Engineer: A loop leucine, ringed by nonpolar nanobody side chains, marks this site on a MOSC domain-containing protein.

The target is: MRKAEVTTIHDLRSTFPRAGRLNWIGLREGRRLPVLSVPEAEAHPLVGLLGDHGKTAPPRLTALSGEAGEVATPAHAPAIPGGPGRRQVTLIQAEHLPVIAALAGLGSVAPELLRRNLLVSGIPLLALKDRRFQIGEVVLEGTGECHPCSRMEETLGPGGYNAVRGHGGLTARVIRGGRLRVGDPVTVWEEER

The starting nanobody is: QVQLVESGGGSVQAGGSLRLSCAASGYTSSIRIMGWFRQAPGKEREGVAALLLTRGIAYYADSVKGRFTVSLDNAKNTVYLQMNSLKPEDTALYYCAADPKLPGRRRSSLEDLYWGQGTQVTVSA

A model of the two together, with the target as the first chain:
Amino acid sequence: MRKAEVTTIHDLRSTFPRAGRLNWIGLREGRRLPVLSVPEAEAHPLVGLLGDHGKTAPPRLTALSGEAGEVATPAHAPAIPGGPGRRQVTLIQAEHLPVIAALAGLGSVAPELLRRNLLVSGIPLLALKDRRFQIGEVVLEGTGECHPCSRMEETLGPGGYNAVRGHGGLTARVIRGGRLRVGDPVTVWEEER
Amino acid sequence: QVQLVESGGGSVQAGGSLRLSCAASGYTSSIRIMGWFRQAPGKEREGVAALLLTRGIAYYADSVKGRFTVSLDNAKNTVYLQMNSLKPEDTALYYCAADPKLPGRRRSSLEDLYWGQGTQVTVSA
């Protein structure tokens, strides 16, 4: 006979209710432009999501007027996750959109307004912090809570920043690139043999 | 085969500038994306900047935006990283990486990239 297993907090934190689903993909093609809804995107470990927050590289250095490495500094730009690093991709819990709307006194909140990349339902995103998870063929690693930026007050009205706080989703980095498609399952990832 | 050789590292005081070079050789026509990573002692290797060669689009980590610029010299198959306004926290071993476009390959992983040997950047307070 086997002894009864003791359920620990570690065991609880490792147990997920169901696979999630990727409901929507958003890309930011340029600074301060609206988020573009797309049916699919490419994730890449060097970049994050191709087409998100990229900018044109300068011409050859010998053709540049006078100054290799000179960079125009924007007058005012918030830090927005994207590109290389540990915060390459942002995810938002679909179940949190009605909560944010209710707290902000709005009828609804579209995912474009929150400036997140991936809308995910079914799997609790914050439980994926410090864990690897798979969306279709892509593997991501949760790296932290995605906090609201100061522009949420402009986007959602007075109290909008606080309406998103605690419901802002998850930041992630790309471990294995590939195609993301709306409708893809979202599961906790185990390394392949 | 693709080989990557970094150069241009060195020591500089905070506020200074350095330019790193990554010369690619071998089967370079297959390279789609080139990028820069860095690793400080005791830390994970982290992405710094990347260049999608086919479209000339550059991507930067939040910690270096506005200070670092990546560029390409096609004639020399060389990618540069111009680092301005350097801070002590930029001290690290800097690596060049390349993702070749191989027939039939649909996925990309860090383990599958070509890597250079690294070049040390030290920024003193």

Analyst: That is target Leu46, surrounded by binder Ile33, Phe37, Ala50 and Leu113. The structures here are computed, so every binding effect is a prediction rather than a measurement. Numbering is sequential along each chain, and residues are the binder's unless marked as the target's. Each mutant is built on and compared with the template, the best design so far.

Engineer: What does Ala97→Lys + Asp99→Ile do in CDR3?

Analyst: It gives a large predicted loss. Asp99 hydrogen-bonds to target His44, which isoleucine's side chain cannot do, and lysine brings a charge near target Leu46. Either could hurt, but the mutant has no reliable pose to inspect.

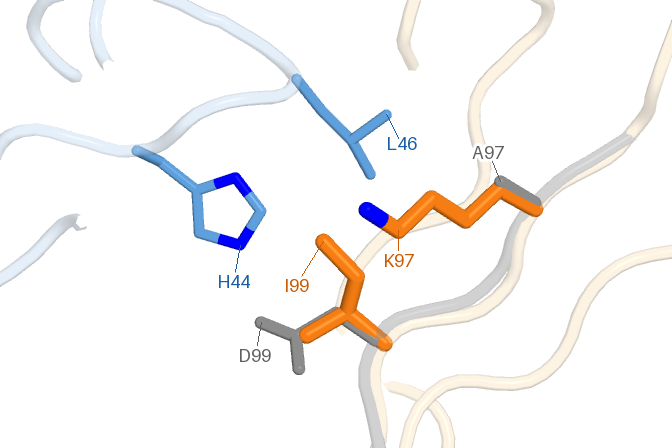
Ala97→Lys + Asp99→Ile near target His44 and Leu46, with old side chains gray, new ones orange and target residues blue. In every panel, a dashed line is a polar contact in that particular model; the text counts only contacts that most of the models share.

Engineer: And Ile33→Trp + Ser108→Tyr, in CDR1 and CDR3?

Analyst: The calculation strongly disfavors it. Ile33 rests against target His44, Leu46 and Val47, while Ser108 shares a backbone hydrogen bond with target Gly177. Large rings may crowd these spots, though no convincing pose emerges.

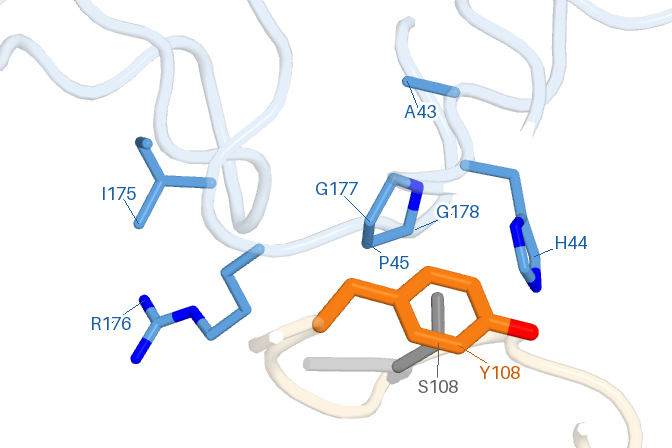
Ser108→Tyr near target Pro45 and Gly177.

Engineer: What about Arg107→Tyr + Ser109→Thr in CDR3?

Analyst: A predicted gain, and the new template. Arg107 puts a positive charge beside target Arg176; neutral tyrosine lies against that residue and target Glu137, plausibly easing repulsion. Thr109 also meets target Arg176, and Arg106 gains a salt bridge to target Glu137.

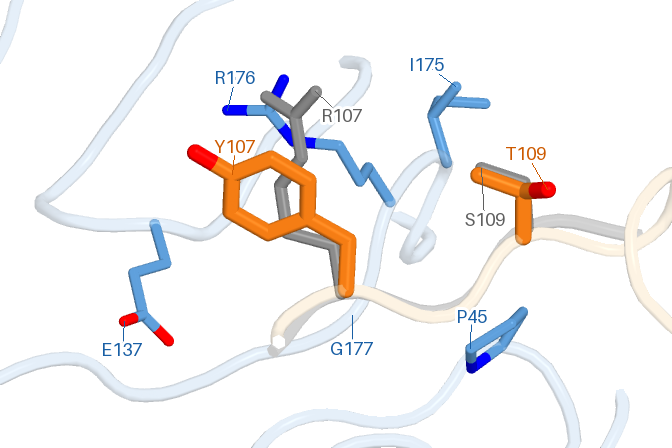
Arg107→Tyr + Ser109→Thr near target Glu137 and Arg176.

Engineer: Suppose those revert alongside a CDR1 change: Arg32→Tyr + Tyr107→Arg + Thr109→Ser?

Analyst: Predicted affinity is about unchanged, so the template stays. Arg32's salt bridge to target Glu42 goes, and Arg107 again neighbors target Arg176. However, it now pairs with target Glu192, which may compensate, as may new framework contacts.

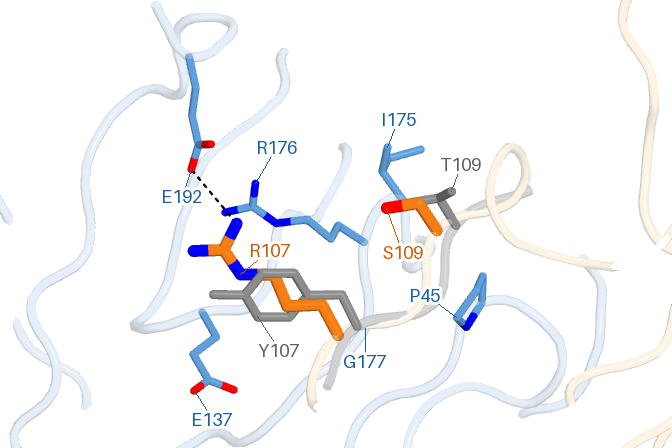
Tyr107→Arg + Thr109→Ser near target Arg176 and Glu192.

Engineer: How does Ala58→Thr + Lys101→Pro fare, in CDR2 and CDR3?

Analyst: It is expected to reduce affinity. Ala58 only grazes target Ile80, and neither new residue holds a contact. The cause may be indirect: the binder shifts, and Asp99 loses target His44.

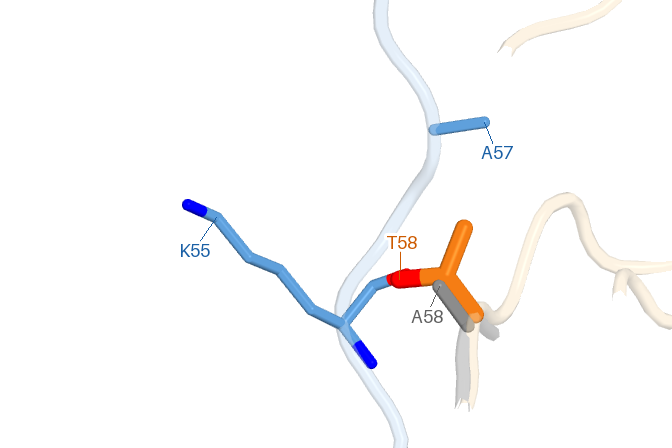
Ala58→Thr near target Lys55 and Ala57.

Engineer: And Ile33→Tyr + Leu51→Ile + Ser108→Thr, one in each CDR?

Analyst: A large predicted loss, without a dependable pose. Leu51 has no lasting target contact, and threonine could keep Ser108's backbone bond. That casts suspicion on tyrosine crowding target Leu46, though nothing isolates it.

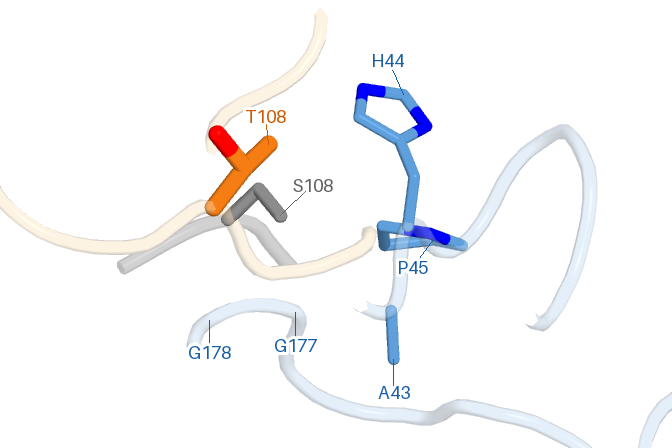
Ser108→Thr near target Pro45 and Gly177.

Engineer: What follows from Arg32→His + Ser108→Glu?

Analyst: The calculation disfavors it. Glu108 keeps the backbone bond and adds contact with target Pro45, but His32 gives up the salt bridge to target Glu42. An earlier mutant absorbs that loss, so glutamate may share the blame.

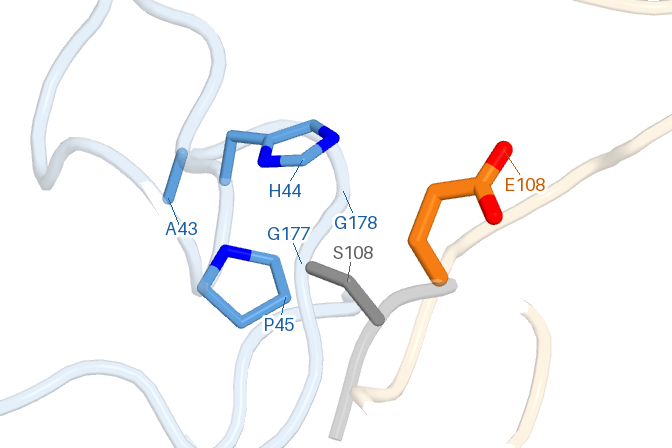
Ser108→Glu near target Pro45 and Gly177.

Engineer: And Arg106→Ser + Tyr107→Phe?

Analyst: Affinity is expected to fall. Serine cannot form Arg106's salt bridge to target Glu137. Phenylalanine stays on target Arg176 but also leaves that glutamate, and the binder shifts, suggesting the acidic contact helps position CDR3.

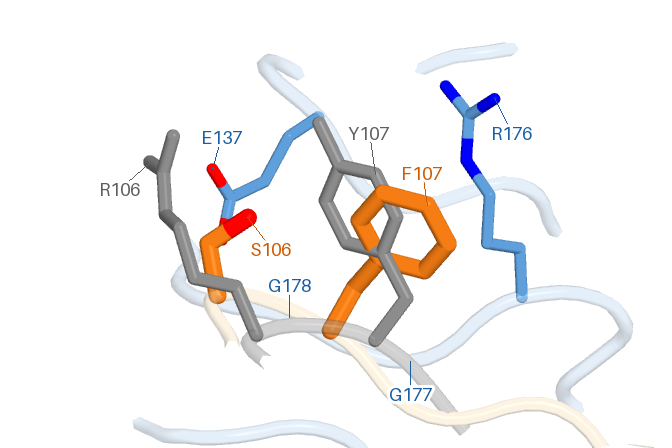
Arg106→Ser + Tyr107→Phe near target Glu137 and Arg176.

Engineer: What of Gly35→Arg + Ala50→Val, in CDR1 and CDR2?

Analyst: It is heavily disfavored by the calculation. Ala50 sits against target Leu46 and Gly35 brushes it, so their smallness probably leaves room for the leucine. The mutant cannot be placed with confidence.

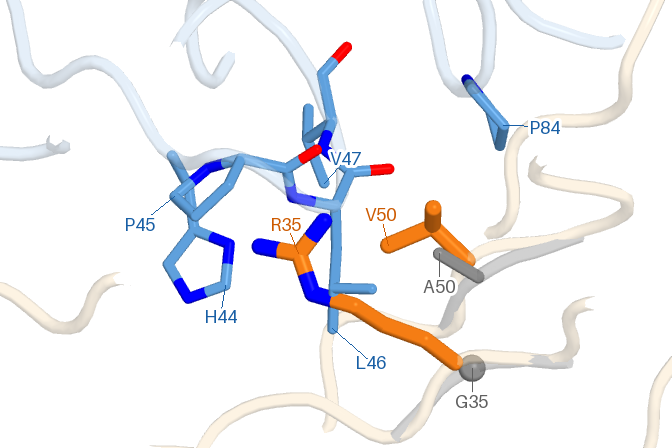
Gly35→Arg + Ala50→Val near target Leu46 and Val47.

Engineer: And Arg32→Asn + Tyr59→Val + Tyr107→Asp?

Analyst: The predicted loss is large, with no trustworthy pose. In CDR2, Tyr59 spans target Val47, Gly83 and Pro84 and hydrogen-bonds to target Gly51's backbone. Valine lacks that reach and hydroxyl, but Arg32's charge and Tyr107's ring vanish too.

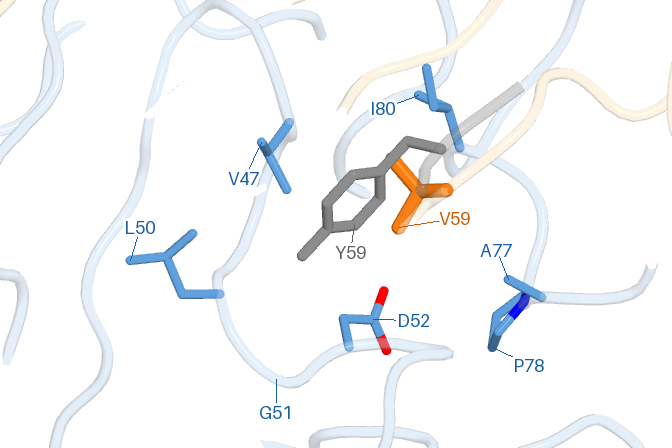
Tyr59→Val near target Val47 and Gly51.

Engineer: How about Ile33→Leu + Ala58→Val + Asp99→Ser?

Analyst: That is a predicted loss. Leu33 keeps target Leu46 and Val47 but leaves target His44, to which Ser99 retains only a hydrogen bond. Val58 merely skims the target, and the pose moves. Looser packing around the histidine may be responsible.

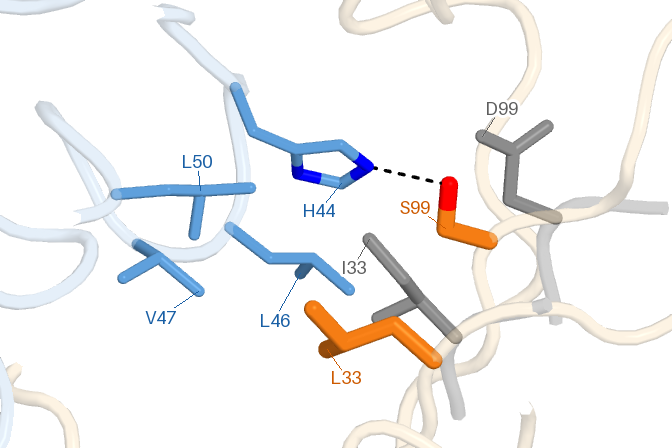
Ile33→Leu + Asp99→Ser near target His44, Leu46 and Val47.

Engineer: And Arg55→Leu + Ile57→Asp + Ser108→Val, in CDR2 and CDR3?

Analyst: This is expected to enhance affinity and becomes the template. Val108 keeps the backbone bond while adding nonpolar surface against target Pro45 and Gly177. Asp57 settles against target His53, replacing isoleucine's glancing contacts, and position 55 stays peripheral. The credit cannot be divided.

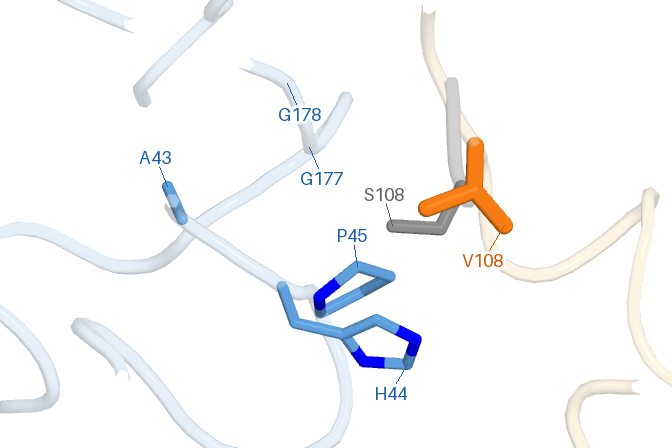
Ser108→Val near target Pro45 and Gly177.

Engineer: What does Ala58→Thr + Pro100→Val + Lys101→Pro do?

Analyst: The calculation favors it, so it is carried forward. Position 58 moves from target Thr73 to target Leu61, and framework Ala61 reaches target Pro84. Positions 100 and 101 stay off the target. Two of these substitutions are disfavored together earlier; Val100 or the changed template may make the difference, but the contacts do not say which.

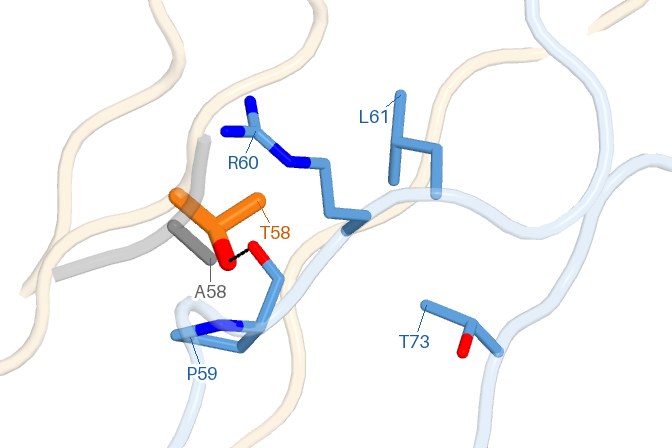
Ala58→Thr near target Leu61 and Thr73.

Engineer: And Tyr107→Ser + Thr109→Asp + Leu110→Phe in CDR3?

Analyst: A predicted loss, although Asp109 gains a salt bridge to target Arg176 and Phe110 a backbone bond to target Ile175. Tyrosine's ring goes, Val108 leaves target Pro45 and Ala61 leaves target Pro84, which may outweigh the new bonds.

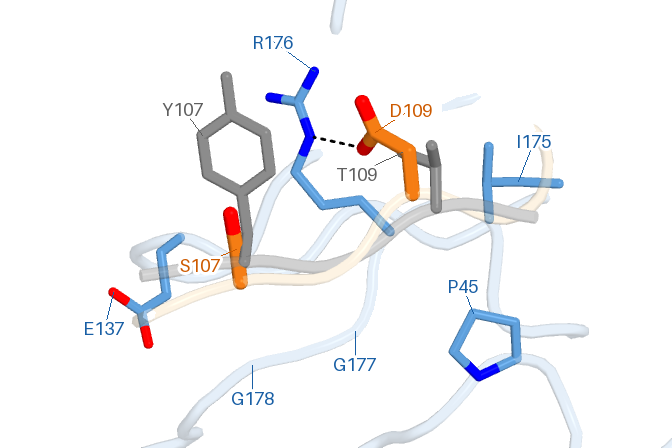
Tyr107→Ser + Thr109→Asp near target Ile175 and Arg176.

Engineer: What about Ala50→Ile + Leu51→Ile + Asp99→Ala?

Analyst: It is expected to reduce affinity sharply. The binder sits differently: position 50 trades target Leu46 for target Val47, position 51 loses its contact with target Leu61, and alanine drops the hydrogen bond to target His44.

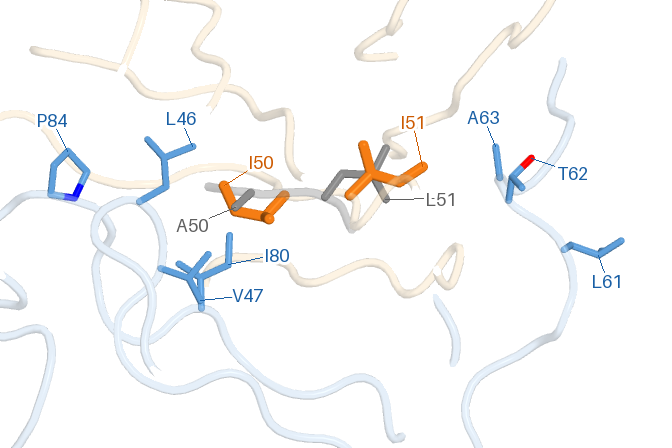
Ala50→Ile + Leu51→Ile near target Leu46, Val47 and Leu61.

Engineer: And Leu52→Ser + Leu53→Ile in CDR2?

Analyst: The calculation is essentially indifferent, and the template stands. Neither position steadily touches the target before or after, which probably explains the tolerance.

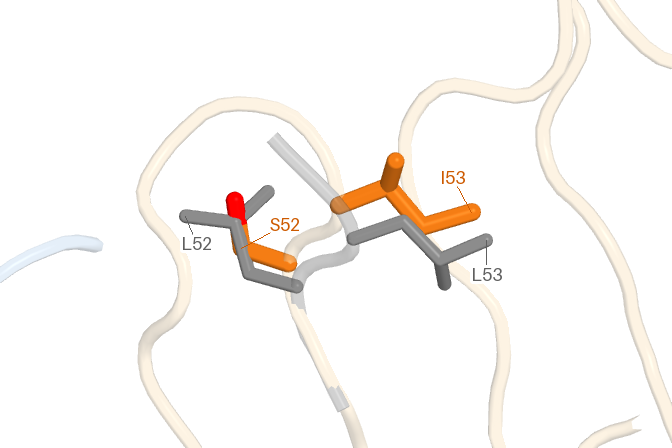
Leu52→Ser + Leu53→Ile, with no target residue close enough to draw.

Engineer: How does Ala50→Trp + Leu55→Val + Tyr107→Asp compare?

Analyst: It brings a large predicted loss and no credible pose. Tryptophan probably takes the space target Leu46 needs, although removing Tyr107's ring from target Arg176 may contribute. Leu55 has no stable contact to lose.

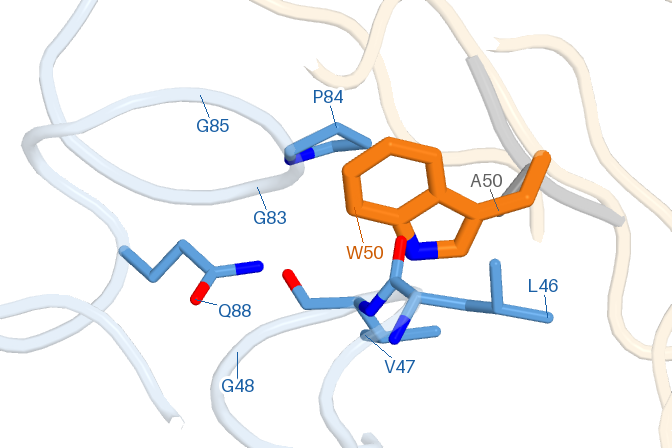
Ala50→Trp near target Leu46, Val47 and Pro84.

Engineer: And Gly35→Trp + Thr58→Phe + Val108→Tyr?

Analyst: Strongly disfavored by the calculation. Trp35 reaches target His44, Leu46 and Val47, and Tyr108 hydrogen-bonds to target Glu42, but in a different pose. Position 108 leaves target Pro45 and position 58 leaves target Leu61, so the added bulk seems to displace the binder.

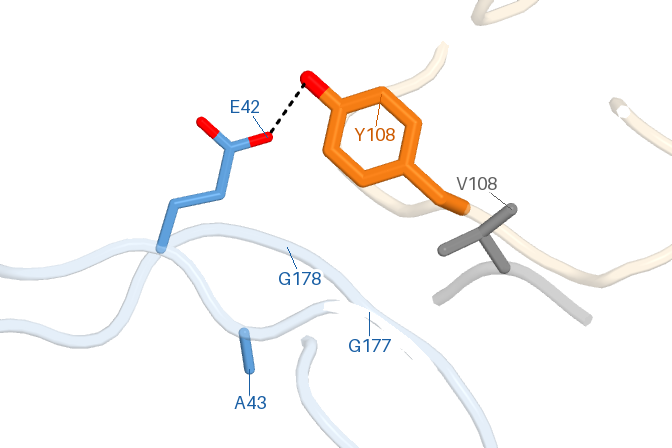
Val108→Tyr near target Glu42 and Gly177.

Engineer: Which design comes out best overall?

Analyst: The one carrying Arg55→Leu + Ile57→Asp + Ala58→Thr + Pro100→Val + Lys101→Pro + Arg107→Tyr + Ser108→Val + Ser109→Thr. It shows a large predicted gain over the start, with moderate confidence in its interface.

Its sequence is: QVQLVESGGGSVQAGGSLRLSCAASGYTSSIRIMGWFRQAPGKEREGVAALLLTLGDTYYADSVKGRFTVSLDNAKNTVYLQMNSLKPEDTALYYCAADVPLPGRRYVTLEDLYWGQGTQVTVSA

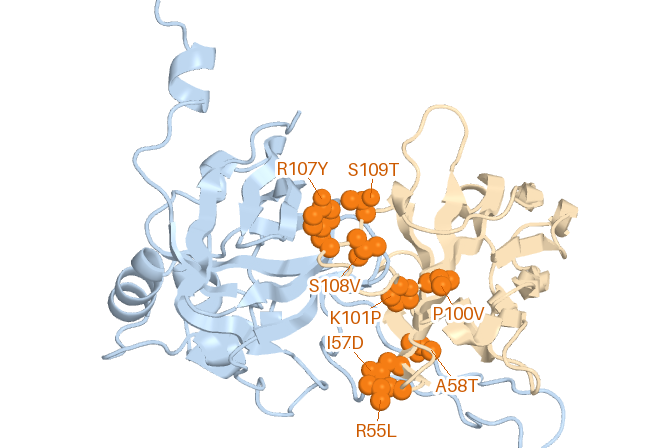
The final complex, with the target pale blue, the binder pale orange and substituted side chains as orange spheres.

Engineer: So what does this target want from a binder?

Analyst: The predictions favor a nonpolar pocket for target Leu46, lined by Ile33, Phe37 and Leu113 and kept open by small Gly35 and Ala50. Around it, they favor Asp99 hydrogen-bonding to target His44, Tyr59 reaching target Val47 and Gly51 and, less decisively, Arg32 pairing with target Glu42.

In CDR3, they prefer compact, nonpolar Val108 against target Pro45 and Gly177, neutral Tyr107 and Thr109 against target Arg176, and Arg106 by target Glu137. In CDR2, short polar Asp57 and Thr58 meet target His53 and Leu61, respectively.

Because the substitutions come in groups, each preference is an inference. The predictions argue against large rings at 33 or 108, added bulk at 35 or 50, and replacing Asp99, even when a mutant offers new contacts in exchange.